# Side-chain swaps in a minibinder against an ArsR family regulator

A binder at this site has to fit a surface where small hydrophobic patches lie among long, positively charged side chains and neutral polar groups. Covering the patches risks burying their polar neighbours without partners. The target is a DNA-binding transcriptional regulator of the ArsR family from Bacillota, and the site spans both helices and strands.

Target sequence: MRNLNDMTEYIEKAELLKTVAHPVRLCIVQGLMEQGECNVNHMQSCLHIPQSTISQHLAKMRSGGVLKCRREGVEVYYQVANEVICQVVRALFSKSGGA

Starting minibinder, 80 residues: MTARERFDILKERAEDVAEIAERVKEEFEDREYVDDIKFIMEDFINNAGNWSEEELEEGIEVFKELLEELEELVEKALSR

Computed backbone of the complex, before any changes:
Amino acid sequence: MRNLNDMTEYIEKAELLKTVAHPVRLCIVQGLMEQGECNVNHMQSCLHIPQSTISQHLAKMRSGGVLKCRREGVEVYYQVANEVICQVVRALFSKSGGA
Amino acid sequence: MTARERFDILKERAEDVAEIAERVKEEFEDREYVDDIKFIMEDFINNAGNWSEEELEEGIEVFKELLEELEELVEKALSR
Repeated sequence: MRNLNDMTEYIEKAELLKTVAHPVRLCIVQGLMEQGECNVNHMQSCLHIPQSTISQHLAKMRSGGVLKCRREGVEVYYQVANEVICQVVRALFSKSGGA
Repeated sequence: MTARERFDILKERAEDVAEIAERVKEEFEDREYVDDIKFIMEDFINNAGNWSEEELEEGIEVFKELLEELEELVEKALSR
């Protein structure tokens, strides 16, 4: 049974998916899931894309509720803060069906 | 104006609003979000020192969006 007055949850989930629907963002999220947290310099060394591009995607993902960050001295570290997104990314990159 | 000169103006504006944000930090509804925006802007500023004019051109709009969001949050906090 569908009730159009209950669309709020669908809109929220769609916006969350839109936030990560980008190749660079998926790559960053997967890397953060593997490493726990990471700063921009480390991401640049792994991804070989400009820091400006990485910083733009990090900002968008924080605004979209995918990431959070913390400051330690002069460094800022980013981590995935949305378990649903972790599960989605895990599913997207699961290539071996039963493995 | 070069992208560097435009970013320097945005940087000064960001420093001003961050100071105000610290003074009214108890009035924010989502303090963690405000703190994260400040940290991301600081990270952006620290990293931008090494960027080319082209890289700055690409990043200025996102930085300005963050700045405008922080300014809006501060304005709401001041009105409470």

All structures here were computed, and the binding outcomes are predictions drawn from them, not measurements.

In the starting model, binder helix 2 lay across the target's strands and the neighbouring helix, while a loop and helix 3 met the target between P50 and K60. Each step made one swap in the baseline, meaning the best design so far. Only a swap that improved on the baseline was carried forward.

## Step 1: Y33K

Y33, in binder helix 2, rested against target R62 and was swapped for lysine. With Y33K in place, the modelled binder appeared to fall far short of the baseline. No reliable bound arrangement emerged. Replacing an aromatic ring with a positive charge beside an arginine may have turned useful packing into repulsion.

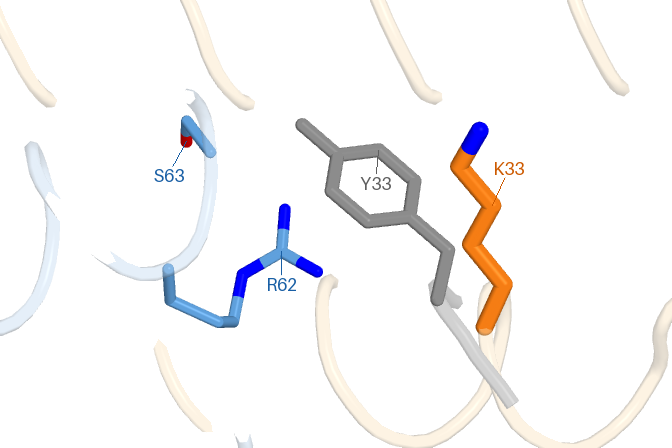
Y33K beside target R62 and S63, with the old side chain gray, the new one orange and target residues blue. Each close-up shows one of several predicted models, with close polar atoms joined by dashes; the discussion ignores those that don't recur across predictions.

## Step 2: N46R

N46, in binder helix 2, only grazed target V74 before becoming arginine. Relative to the baseline, N46R was predicted to bind worse. The arginine found no lasting partner, and binder D43 lost its packing against target Y78. The cost may have come from disturbing that nearby contact.

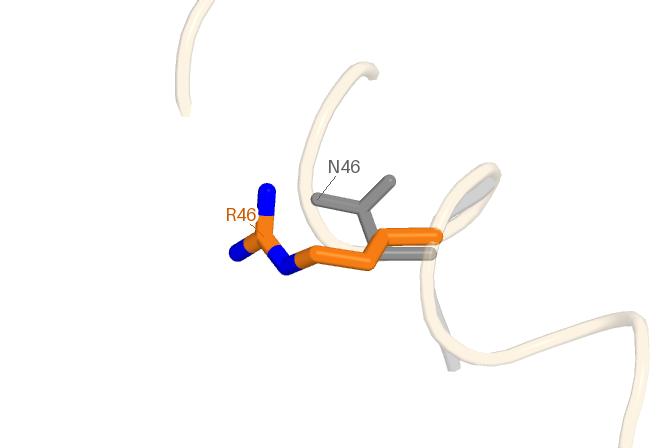
N46R, with the old binder laid onto the new pose and no target residue close enough to draw.

## Step 3: E42Q

E42, in binder helix 2, formed a salt bridge with target R71 and was swapped for glutamine. In the prediction, this seemed to hurt binding badly. Q42 made no stable contact and the binder shifted. Its F39 left target C69, R70 and R71, while its E69 gained a hydrogen bond to target S63. Since glutamine is about the size of glutamate, the charge probably held this edge in place.

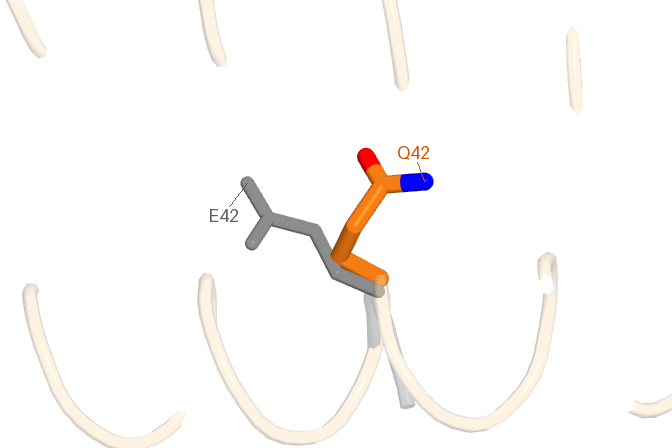
E42Q, with the old binder laid onto the new pose and no target residue within drawing range.

## Step 4: D36S

D36, in binder helix 2, touched target C69 and formed a salt bridge with target R62. Modelling suggested that swapping it for serine greatly loosened binding. The binder could no longer be placed with confidence. Serine may be too short to reach useful partners from here.

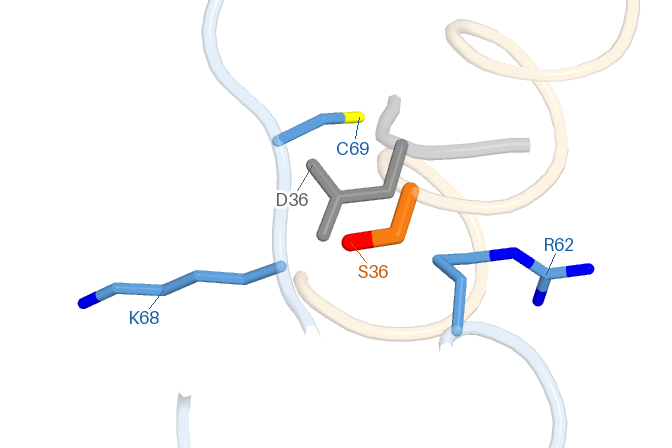
D36S with target R62, K68 and C69.

## Step 5: F39L

F39, in binder helix 2, lay against C69, R70, R71 and V76 on the target's strands. Modelling suggested that, upon F39L, the binder gained affinity, and this became the baseline. Leucine kept the contacts with target C69, R70 and R71 but gave up V76. A compact hydrophobic group may sit more comfortably here than a ring, though the contacts alone do not explain the gain.

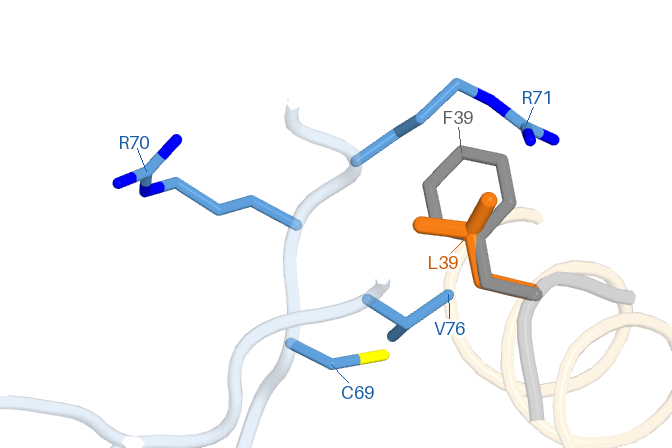
F39L with target C69, R70, R71 and V76.

## Step 6: L39Y

The binder's new L39, touching target C69, R70 and R71, was swapped for tyrosine. With L39Y in place, the modelled binder appeared to underperform the baseline. It docked differently, leaving Y39 without a consistent contact. The larger ring and its hydroxyl probably did not fit where leucine had.

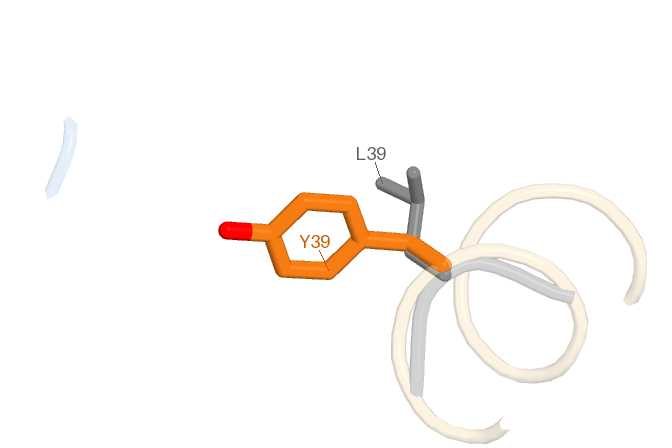
L39Y, with the old binder laid onto the new pose and no target residue near enough to show.

## Step 7: V62Y

V62, in binder helix 3, leaned on target Q56 and was swapped for tyrosine. Relative to the baseline, V62Y was expected to bind less well. The tyrosine still touched target Q56 and gained nothing else. The contacts give no clear cause, though the extra bulk may have been awkward against the target helix.

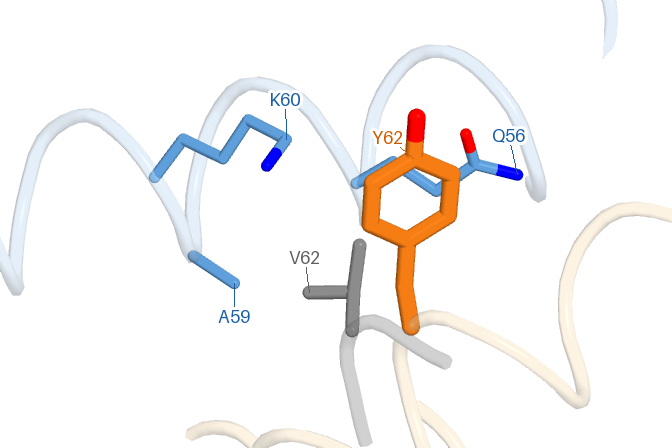
V62Y with target Q56, A59 and K60.

## Step 8: D36N

Binder D36, which paired with target R62 and touched target C69, was this time swapped for asparagine. In the model, the swap seemed to help binding greatly, and it joined F39L in the baseline.

N36 gave up the salt bridge, formed hydrogen bonds to the backbone of target L67 and C69, and packed against target K68 and C69. Elsewhere, binder F44 reached target Q56, and binder N47 touched target Q51 and hydrogen-bonded to target S55. The binder lost W51's packing against target Q51, E65's salt bridge to target K60 and L66's contact with target A59.

Asparagine can both donate and accept hydrogen bonds, whereas a charged aspartate side chain only accepts. That probably suited the exposed strand backbone, which the shorter serine could not bridge in the same way.

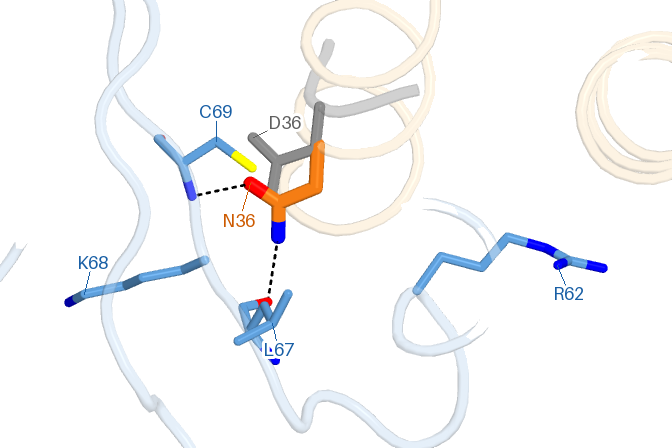
D36N with target R62, L67, K68 and C69.

## Step 9: D43F

D43, in binder helix 2, sat against target V76 and Y78 and hydrogen-bonded to the latter. The computed complex suggested that phenylalanine here made binding far weaker. No dependable docking was found. The ring could not replace the hydrogen bond and was probably too large for the space, despite its hydrophobic neighbours.

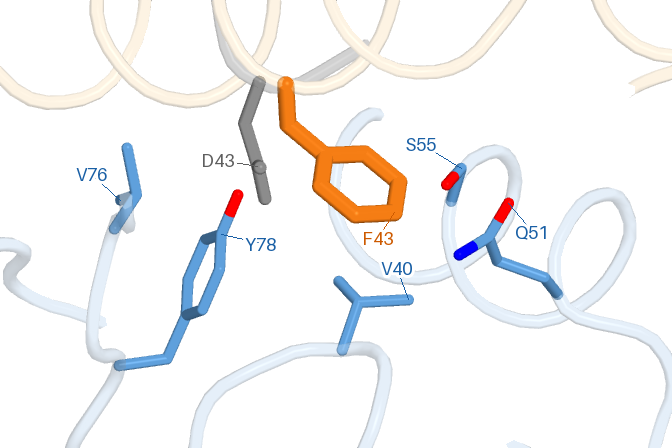
D43F laid onto the earlier design's pose, with target V40, Q51, S55, V76 and Y78.

## Step 10: G59A

G59, in binder helix 3, just brushed target Q56. Modelling suggested that, upon G59A, the binder lost affinity. Alanine packed against target Q56, but binder N47 lost its contacts with target Q51 and S55, and binder E55 lost a hydrogen bond to target S52. Gains elsewhere, including a salt bridge from binder E65 to target K60, did not compensate. The added methyl may have acted as a wedge between closely spaced helices.

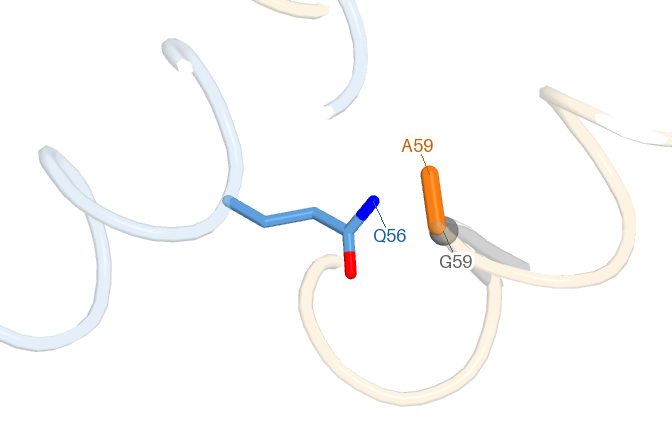
G59A with target Q56.

## Step 11: N46R

Binder N46, still in glancing contact with target V74, was swapped for arginine again, now alongside F39L and D36N. With N46R in place, the modelled binder appeared to match the baseline, so the swap was not kept. R46 packed against target V74, hydrogen-bonded to its backbone and formed a salt bridge with target E75. The cost of ordering and desolvating a long side chain may have cancelled those gains. The contrast with step 2 suggests that a swap's effect depends on the rest of the interface.

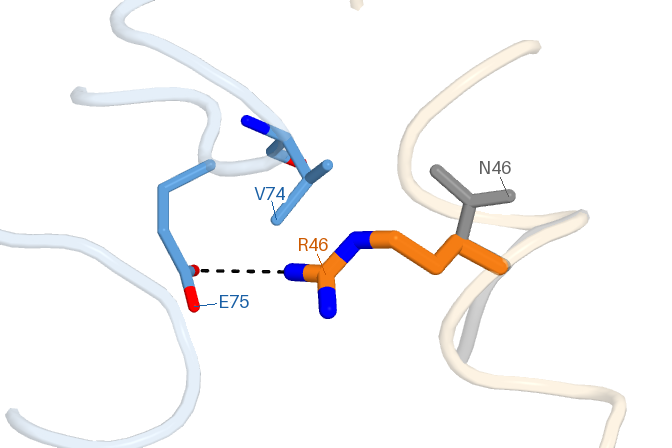
N46R with target V74 and E75.

## Step 12: F44M

F44, in binder helix 2, covered target S55 and Q56 and was swapped for methionine. Relative to the baseline, F44M was predicted to bind about equally well, and F44 stayed. M44 touched only target S55. Among other shifts, binder N36 gained a hydrogen bond to target R62, while binder N47 lost its bond to target S55. Flexible methionine probably filled enough of the ring's space to break even.

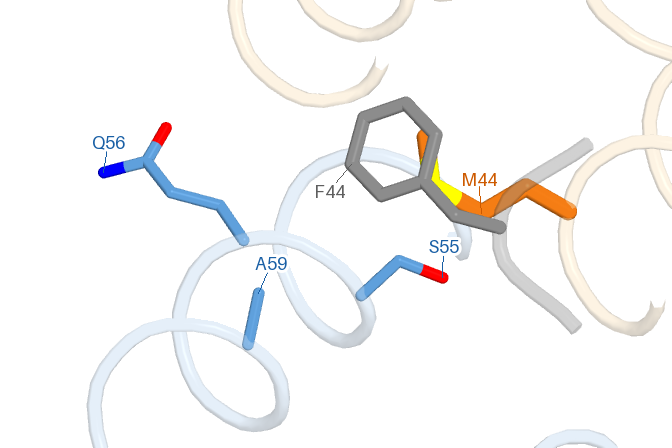
F44M with target S55, Q56 and A59.

## Step 13: A77V

A77, near the end of binder helix 3, had no regular contact with the target. In the prediction, swapping it for valine seemed to hurt binding. Valine made no regular contact either, so the interface does not explain the result. Its β-branched side chain favours helices less than alanine does and may have unsettled the binder itself.

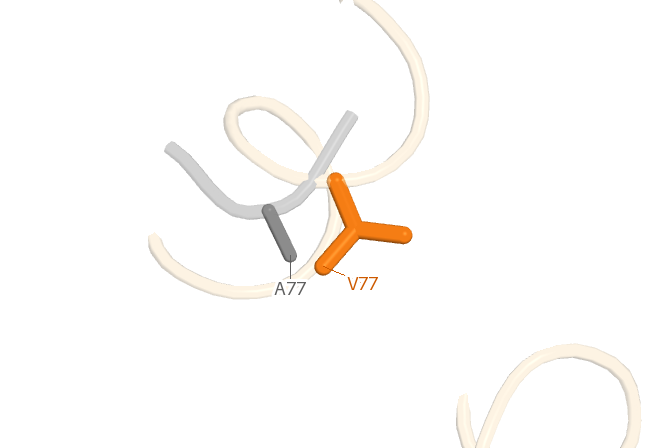
A77V, with no target residue close enough to draw.

## Step 14: L39Y

Binder L39, still against target C69, R70 and R71, was swapped for tyrosine with N36 now present. Modelling suggested that this loosened binding sharply, and it gave no trustworthy placement for the binder. As in step 6, tyrosine was probably too bulky or too polar for this patch.

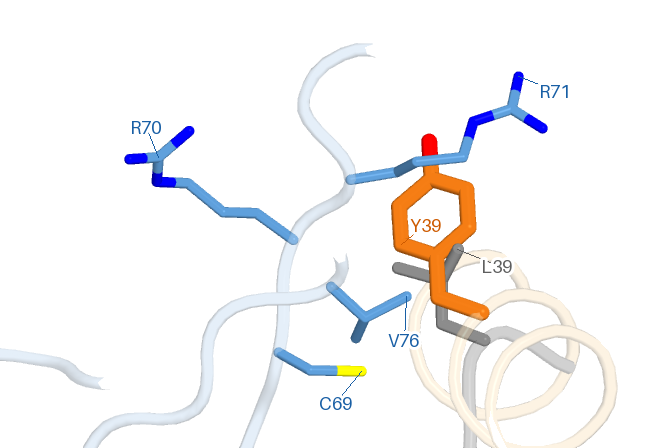
L39Y with target C69, R70, R71 and V76.

## Step 15: E69K

E69, in binder helix 3, formed a salt bridge with target R62 in the current baseline. Modelling suggested that, upon E69K, the binder lost much of its affinity. Lysine only skimmed target S63, and binder L66 came away from target R62. New hydrogen bonds from binder Y33 to the target's S63 backbone and from binder N36 to target R62 did not offset this. Reversing the charge probably replaced attraction to the arginine with repulsion.

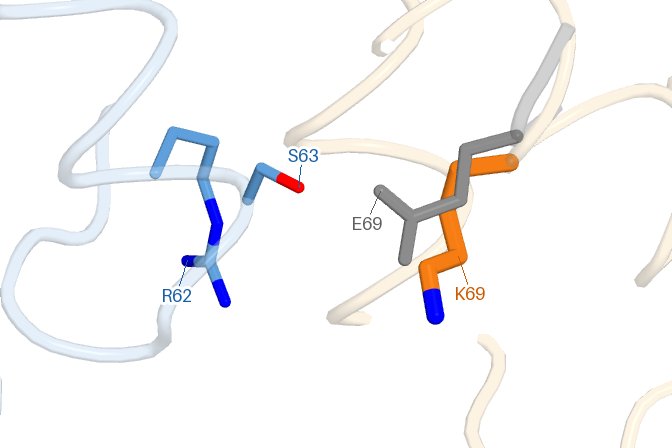
E69K with target R62 and S63.

## Step 16: L39E

Binder L39, lying along target C69, R70 and R71, was swapped for glutamate. With L39E in place, the binder was predicted to do far worse than the baseline. No convincing complex emerged. Although nearby arginines might seem to invite an acid, this position probably meets nonpolar atoms, where burying a carboxylate is costly.

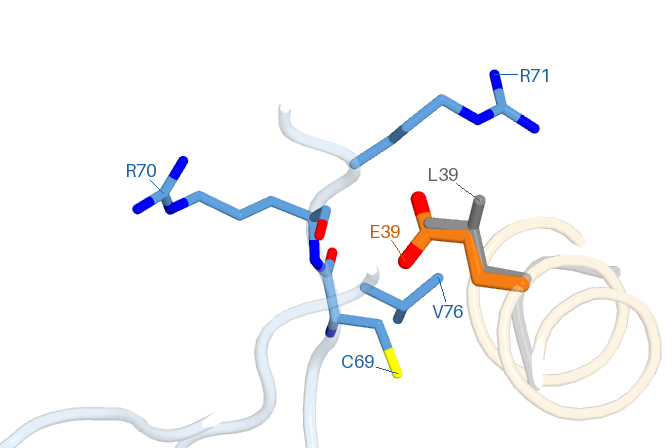
L39E laid onto the earlier design's pose, with target C69, R70, R71 and V76.

## Step 17: N47H

N47, in binder helix 2, touched target Q51 and hydrogen-bonded to target S55. Relative to the baseline, histidine here was expected to bind about the same, and it was not kept. H47 rested against target V40 and hydrogen-bonded to target Q51, apparently trading one set of contacts for another of similar worth.

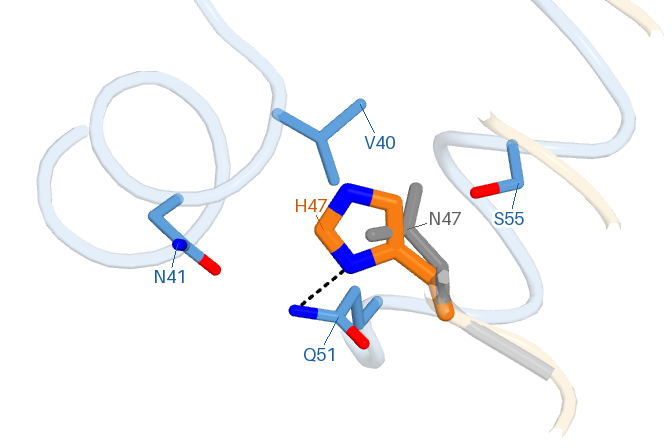
N47H with target V40, N41, Q51 and S55.

## Step 18: F44L

Binder F44, against target S55 and Q56, was swapped for leucine. In the model, this seemed to hurt binding severely. L44 kept only target S55. On binder helix 3, V62 left target K60, and L66 and E69 both lost target R62, although E65 paired with target K60. Binder N36 also picked up target R62. Methionine had lost target Q56 without penalty, so leucine's branched shape may be what altered the binder's seating.

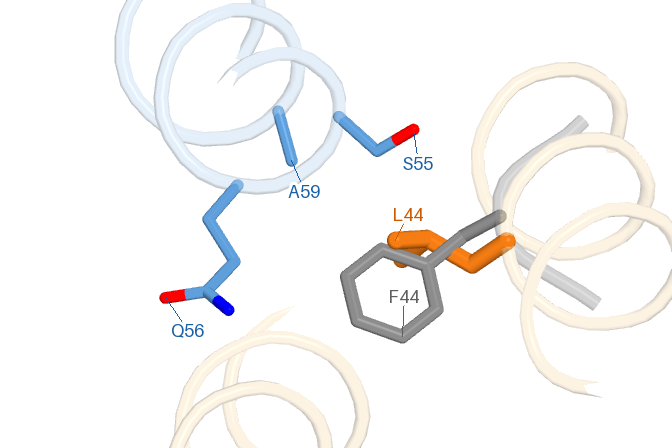
F44L with target S55, Q56 and A59.

## The final design: F39L and D36N

The best design carried F39L and D36N. It was predicted to bind far better than the start, and its interface was modelled with confidence.

Final sequence: MTARERFDILKERAEDVAEIAERVKEEFEDREYVDNIKLIMEDFINNAGNWSEEELEEGIEVFKELLEELEELVEKALSR

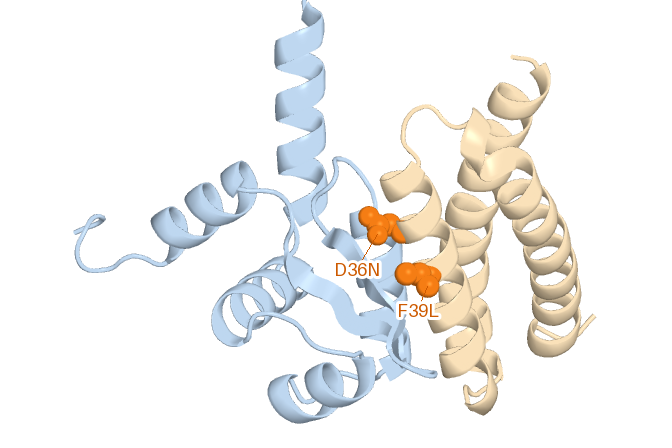
The final complex, with the target pale blue, the binder pale orange and the side chains changed by F39L and D36N as orange spheres.

## What the predictions favour

Binder helix 2 carried most of the interface. The predictions favour an amide at 36 to hydrogen-bond with the target's L67 and C69 backbone, and a compact hydrophobic side chain at 39 against target C69 to R71. They also favour an acid at 42 for target R71 and a small hydrogen-bond acceptor at 43 for target Y78. Position 44 accepted phenylalanine or methionine, and 47 accepted asparagine or histidine.

On binder helix 3, the models favour glycine at 59, valine over tyrosine at 62, and an acid at 69 facing target R62. Binder I40, W51, E55 and L66 also made contacts but were never varied.

The predictions argue against lysine near target R62 (binder 33 and 69), serine at binder 36, rings or an acid at 39, loss of charge at 42, a bulky ring at 43, leucine at 44 and valine at 77. Arginine at binder 46 brought no predicted benefit, even when it added contacts.